# Mutating a minibinder against a Thermotogota N-acetyltransferase domain protein

The starting design was a 68-residue minibinder modelled against an N-acetyltransferase domain-containing protein from Thermotogota. All structures and binding effects described here were computed, not measured.

Target sequence: MSEFSVRFVTEEDLAFCLSIDNELPEPLLREKLKKNELLILLRGNEPVGYLRLEYLWHKVPYIGLIYVLREHRGHGGGRKMLGFLESYLKLKGHNFLLSSSQVDEPESQHWHRSSGFHECGIISALNEGGVGEVFFRKDFKI

Starting binder sequence: MLTIGLIDDDSSDLREEAIRKIHEAADAEGATDDVVRVEANVTDPDTGDVITVEFNFDLKTNEIVPSN

Co-folded model of the target and the binder:
Amino acid sequence: MSEFSVRFVTEEDLAFCLSIDNELPEPLLREKLKKNELLILLRGNEPVGYLRLEYLWHKVPYIGLIYVLREHRGHGGGRKMLGFLESYLKLKGHNFLLSSSQVDEPESQHWHRSSGFHECGIISALNEGGVGEVFFRKDFKI
Amino acid sequence: MLTIGLIDDDSSDLREEAIRKIHEAADAEGATDDVVRVEANVTDPDTGDVITVEFNFDLKTNEIVPSN
């Protein structure tokens, strides 16, 4: 059974990370790597997904990007990365996590709601073309 | 490297239990450095799967710290 696994990104994963997050300057990606802010999703030994963690105001954890390769979607990979991230954030002492999705992306919004996130706000015209961004909050079970 | 777990993620305070286990493991190994490498094995409460997280941990501050 080819099961998903998740770990923090290492130097050997950089080409894959840059292929997905291609507008992020490499030095910034290397800084995030050292801070345990990048996750890689593997299927067997093959990289198939990526998550970038950010901290709003240096303290509020936020998913800046979560991505699974198209041919690997719909098999729980995103949920696997989320489970890893939640455990890690709890170990660091965090009680909740933010994420977001564009208002015109119903599949992403559904994924958030089915993953235990609740809508907590909308920022109008945040994206190109005047598209709003809906924000989600997941409170960790204590 | 100190290995801790299996820790139930549905406990009332995952961080407090992990800190206690890290210090117990560090004492048992006779660790002398302030920063240790930890492998934490945590049960996902939704699936029952084991989640393994590795990190550097500062025994004086009880904080997870950056690598290298």

The binder lay against the target helix carrying F84, S87, Y88, K90 and L91. Its first helix contributed L14 and R15, and its strands contributed the hydrophobic I51, V53 and I64. Binder D9, D46 and D49 formed salt bridges with target K90, R79 and K80, respectively, while binder S67 hydrogen-bonded to the backbone of target K34.

Trial 1. S11F/V65H changed two binder loop residues that grazed target I142 and N36, respectively. Predicted binding was reduced. Neither larger side chain gained a real contact, and binder I64 lost its packing on target Y88, which may have contributed.

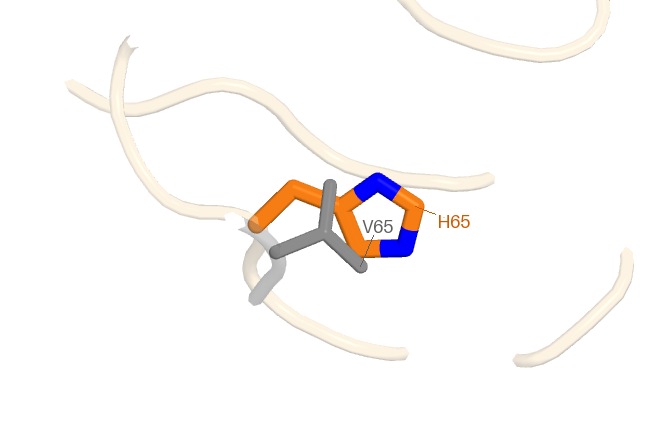
V65H, with no target residue near enough to draw; close-ups show old side chains in gray, new ones in orange and target residues in blue. Each close-up shows one of several predicted models, with close polar atoms joined by dashes; the text goes by what most predictions agree on, which may be fewer bonds.

Trial 2. In D10E/E54W/S67R, D10 had no steady contact, E54 brushed target F8, and S67 bonded to target K34. The variant ranked far worse. R67 added hydrogen bonds to target V9, L33 and N36, while E10 and W54 made only marginal contact. The extra bonds leave the drop unexplained.

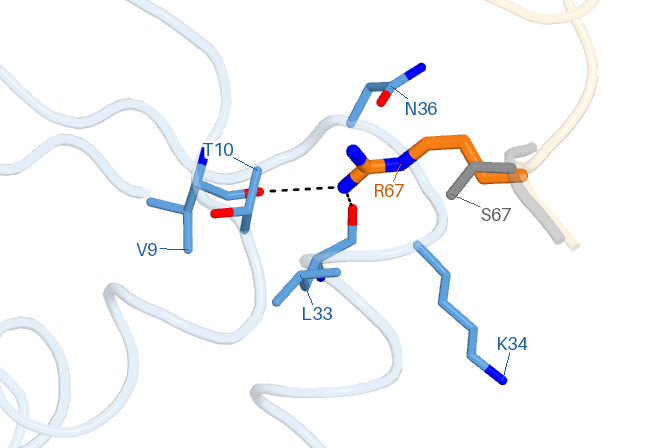
S67R with target V9, T10, L33, K34 and N36.

Trial 3. L14F/A40M/S67P replaced the leucine against target K90 and L91, an alanine near target L91, and the serine bonded to target K34. Predicted affinity was lower. F14 and M40 both reached target S87, but P67 lost the hydrogen bonds to K34. Proline has no backbone NH to donate, so it may have cost more than the added packing returned.

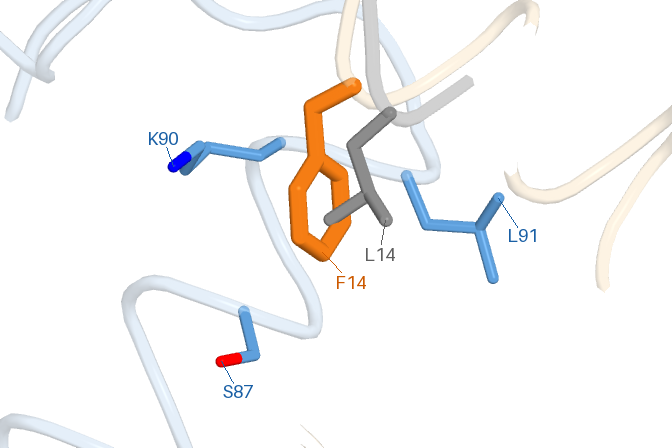
L14F with target S87, K90 and L91.

Trial 4. L14A/I64P/V65Y altered L14, which lay on target K90 and L91, I64, which lay on target Y88, L91 and K92, and the peripheral V65. This was expected to be a much weaker binder, and no reliable pose emerged. Trimming a packing side chain while putting proline into a strand could have disturbed both interface and fold.

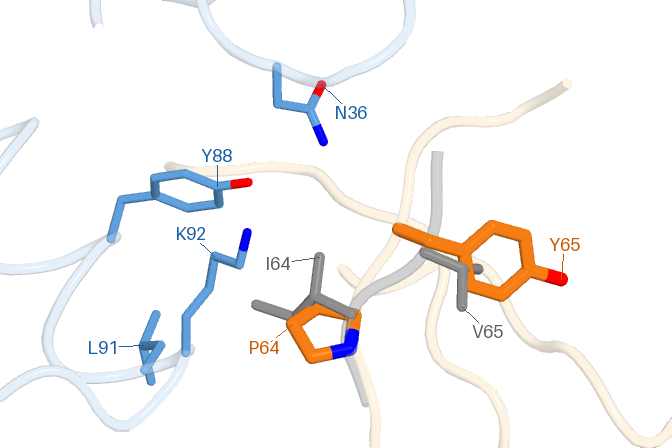
I64P/V65Y overlaid on the earlier pose, with target N36, Y88, L91 and K92.

Trial 5. L14I/I64E changed the same two packing residues, which met on target L91. Predicted binding was essentially unchanged. I14 kept only target K90, whereas E64 packed on target Y88, hydrogen-bonded to Y88 and N36, and formed a salt bridge with K92. These polar contacts may have offset the lost packing on L91. The starting design remained the running best.

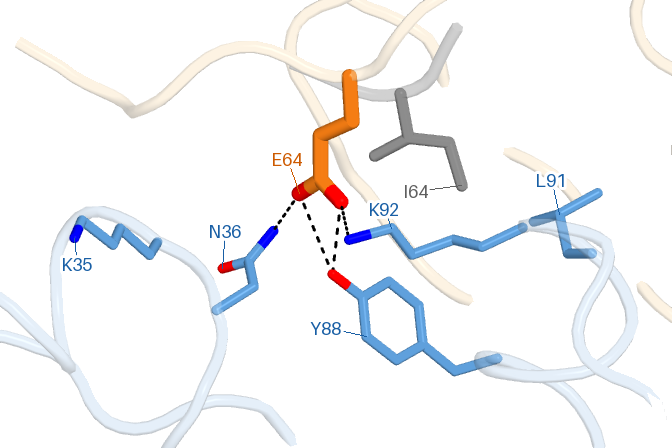
I64E with target K35, N36, Y88, L91 and K92.

Trial 6. G5E/S11K changed a strand glycine with no steady target contact and the serine that skimmed target I142. Predicted binding improved, and this became the running best. Neither new residue held a contact. Binder D8 took over from D9 in the salt bridge to target K90, but that also happened in variants that ranked worse. Replacing a flexible glycine may have steadied the strand, though the contacts do not explain the gain.

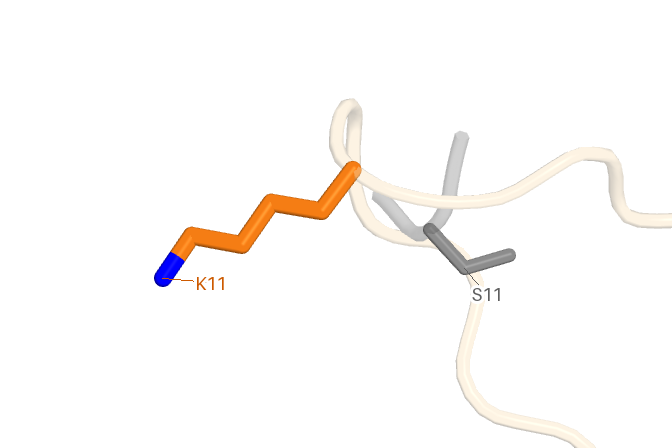
S11K, with the old binder overlaid on the new pose and no target residue near enough to draw.

Trial 7. L6V/R15V/T52W replaced R15, which in the running best lay along target L91, K92 and G93, plus L6 and T52, which lightly touched target L91 and F84, respectively. The variant ranked far worse and could not be placed with confidence. Valine lacks arginine's reach and is less suited to a helix, but the other mutations could also have been responsible.

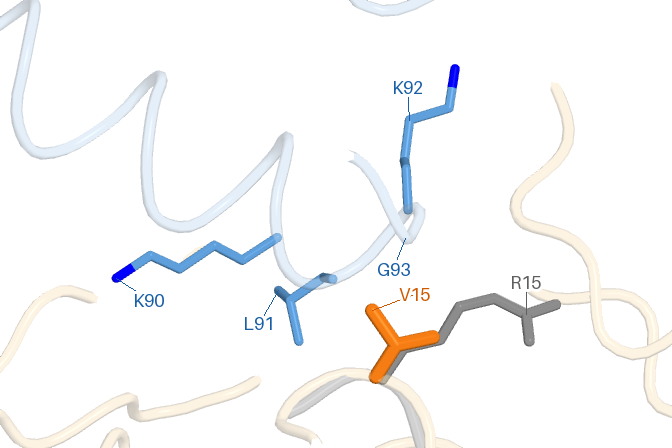
R15V overlaid on the earlier pose, with target K90, L91, K92 and G93.

Trial 8. R15K/E54D made conservative swaps at the arginine along target L91 to G93 and the glutamate near target F8. Predicted affinity fell. Both new residues kept the same partners, so the cause was unclear. Lysine may fit the end of the target helix less well, or aspartate may suit the binder strand less well.

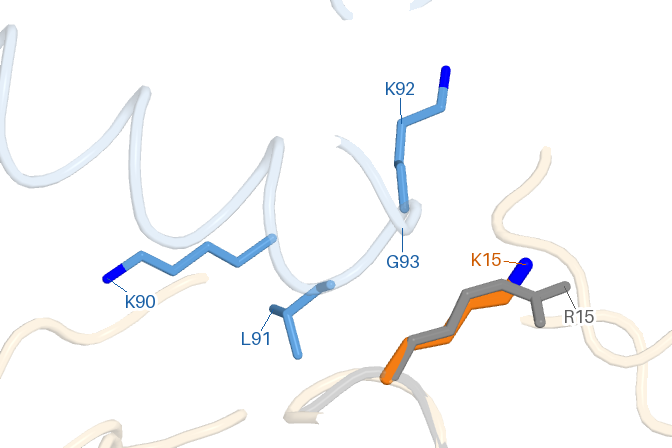
R15K with target K90, L91, K92 and G93.

Trial 9. S12T/E39R/S67Q changed two residues without steady target contacts and the serine bonded to target K34. The result was expected to be a stronger binder and became the running best, retaining G5E/S11K. T12 and R39 stayed clear of the target. Q67 kept the backbone pairing with K34 and added hydrogen bonds to the target's L33 backbone and N36. These plausibly helped, but R67 had made similar bonds in a much poorer variant, so glutamine cannot take sole credit.

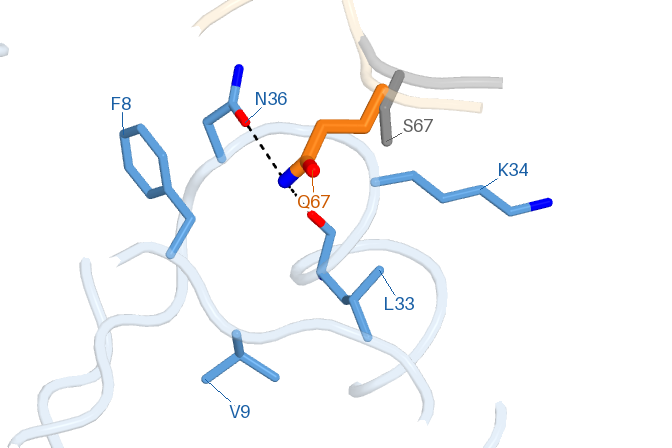
S67Q with target F8, V9, L33, K34 and N36.

Trial 10. L14A/R15L changed the neighboring helix residues that together covered target K90 to G93. Predicted binding was greatly reduced. A14 lost target L91, L15 lost target K92, and binder V53 also came off L91. The shorter side chains probably left this hydrophobic patch poorly covered.

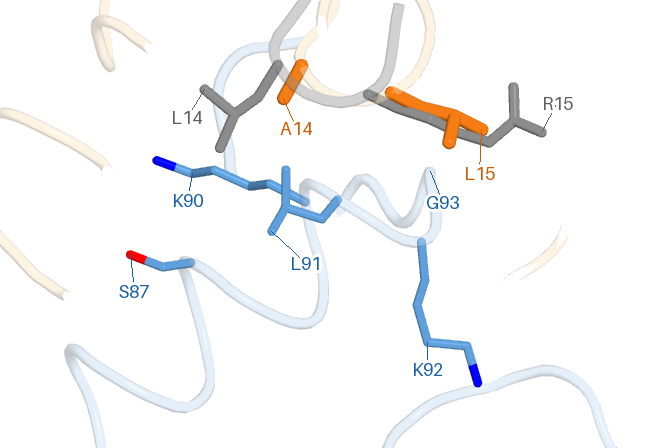
L14A/R15L with target S87, K90, L91, K92 and G93.

Trial 11. R15E/A40W/P66E reversed the charge beside target L91 to G93 and replaced residues that only grazed target L91 and K34. Predicted affinity was far lower, with no dependable pose. The carbonyls at the end of a target helix tend to disfavor a nearby acid, and tryptophan may have crowded the interface, but neither effect was isolated.

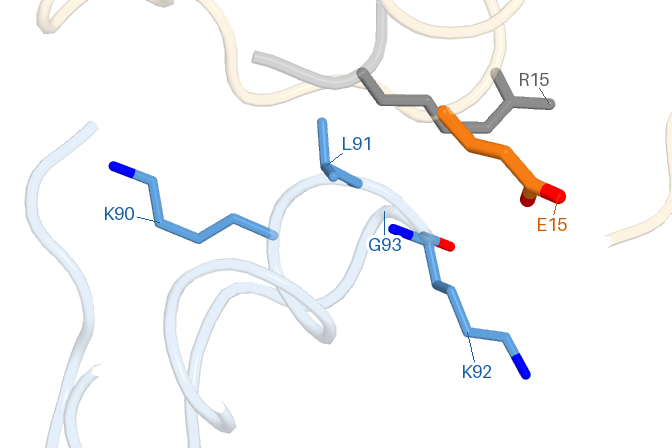
R15E with target K90, L91, K92 and G93.

Trial 12. L6F/V53A/P66Y included V53, which sat among target F8, F84, Y88 and L91; L6 and P66 made only glancing contacts. The variant ranked far worse. F6 packed on target L91, and Y66 met target K35 and K92, but A53 lost F84 and L91. The pose shifted, and binder Q67 lost its bonds to target L33 and K34. Alanine was probably too small for this hydrophobic center.

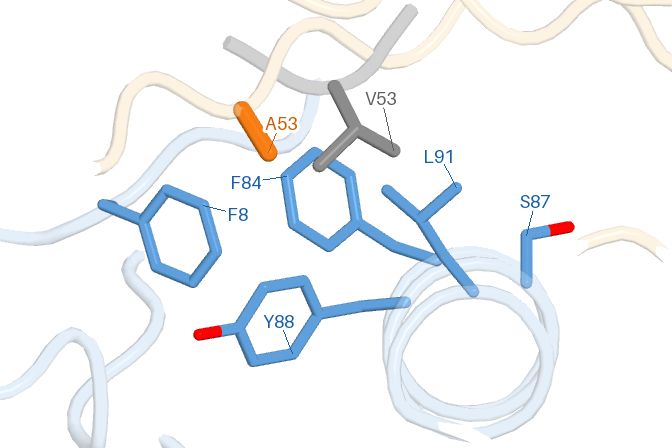
V53A with target F8, F84, S87, Y88 and L91.

Trial 13. A18G/D49E/Q67N changed an alanine near target L91, an aspartate by then without steady contacts, and the glutamine bonded to target L33, K34 and N36. A much weaker binder was predicted, and its placement was uncertain. Glycine may have loosened the binder helix. Short reach alone is a doubtful explanation at position 67, since serine had supported a pose.

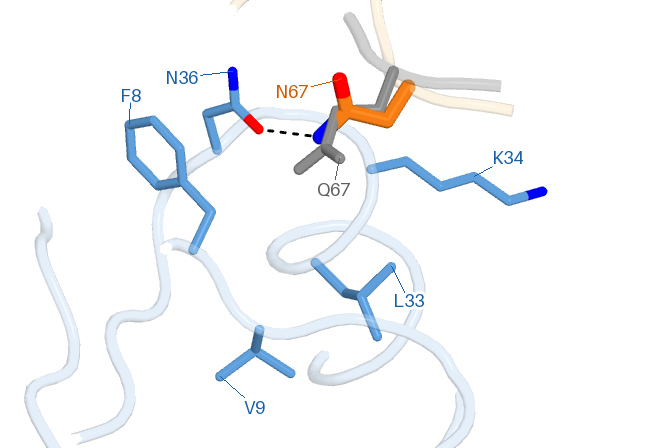
Q67N with target F8, V9, L33, K34 and N36.

Trial 14. L6F/E54N replaced residues at the fringes of target L91 and F8, respectively. Predicted affinity was about the same, and the running best stood. F6 packed on L91 while binder R15 and V53 lost that contact, suggesting an exchange with little net benefit. This also made L6F an unlikely sole cause of the drop in trial 12.

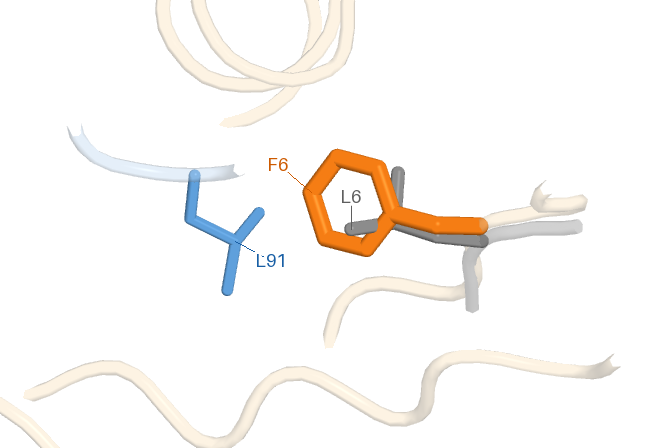
L6F with target L91.

Trial 15. In D10P/I51V/F55L, I51 had packed on target G83 and F84, while D10 skirted target K141 and I142 and F55 skirted target L91. The ranking hardly moved, so the mutations were not kept. V51 held F84 and traded G83 for S87, and the other two remained marginal. A smaller branched hydrophobe seemed adequate at position 51.

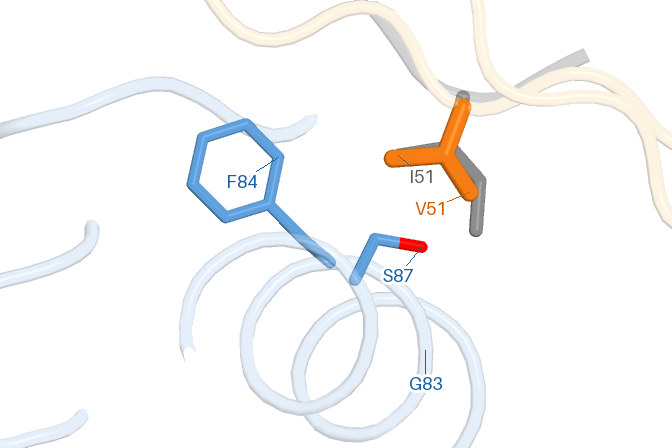
I51V with target G83, F84 and S87.

Trial 16. D10W/R15N/T52M replaced the arginine along target L91 to G93 and residues lightly touching the target's C-terminus and F84. Predicted binding dropped sharply, and no trustworthy pose was found. Short, polar asparagine would be a poor substitute for arginine's long packing surface, although the bulk added elsewhere may also have mattered.

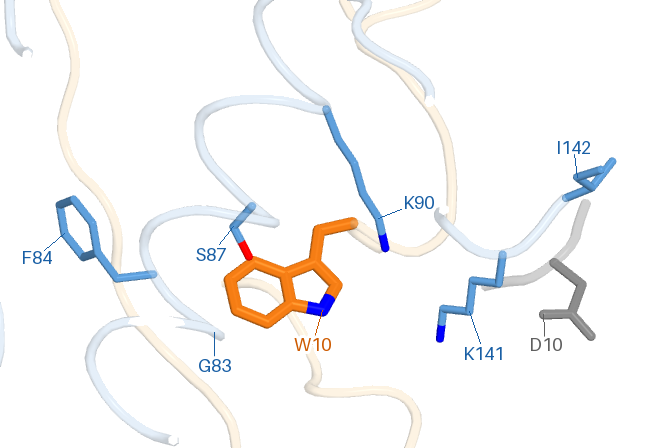
D10W overlaid on the earlier pose, with target G83, F84, S87, K90, K141 and I142.

Trial 17. L6A/D8Y/R15L changed L6 near target L91, R15 along target L91 to G93, and D8, which paired with target K90 and hydrogen-bonded to target K141. The variant ranked worse. Y8 packed on and hydrogen-bonded to target E86 and K141, while binder D13 took up the K90 salt bridge. A6 had no steady contact, L15 kept only L91, and binder V53 lost L91. Thinner coverage of the helix end may have outweighed the tyrosine's gains.

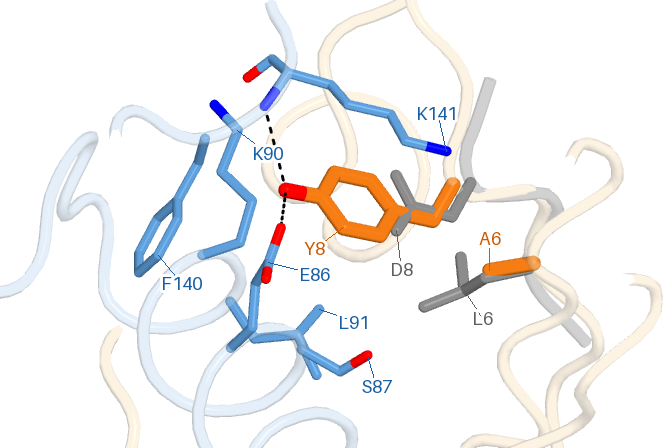
L6A/D8Y with target E86, S87, K90, L91, F140 and K141.

The best design overall came from trial 9 and carried G5E/S11K/S12T/E39R/S67Q. It ranked better than the start, and its interface was predicted with confidence.

Final binder sequence: MLTIELIDDDKTDLREEAIRKIHEAADAEGATDDVVRVRANVTDPDTGDVITVEFNFDLKTNEIVPQN

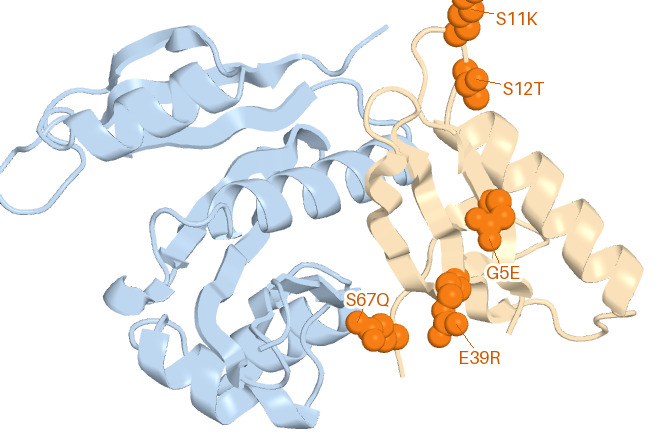
The final complex, with the target pale blue, the binder pale orange and side chains that differ from the start as orange spheres.

The predictions favored covering the target's F8, F84, Y88 and L91 patch with medium-sized hydrophobic residues: binder V53 at the center, L14 against K90 and L91, and isoleucine or valine at 51. They favored arginine at binder position 15, along target L91 to G93. Every variant that replaced it ranked worse, though all carried other mutations. Binder position 64, on target Y88, accepted isoleucine or, alongside L14I, glutamate.

At the edges, the predictions favored an acid such as binder D8 beside target K90, and glutamine at 67, pairing with the target's K34 backbone and bonding to L33 and N36. They disfavored variants with alanine at 14 or 53, proline at 64 or 67, or tryptophan at the margins. Extra contacts alone did not ensure higher predicted affinity.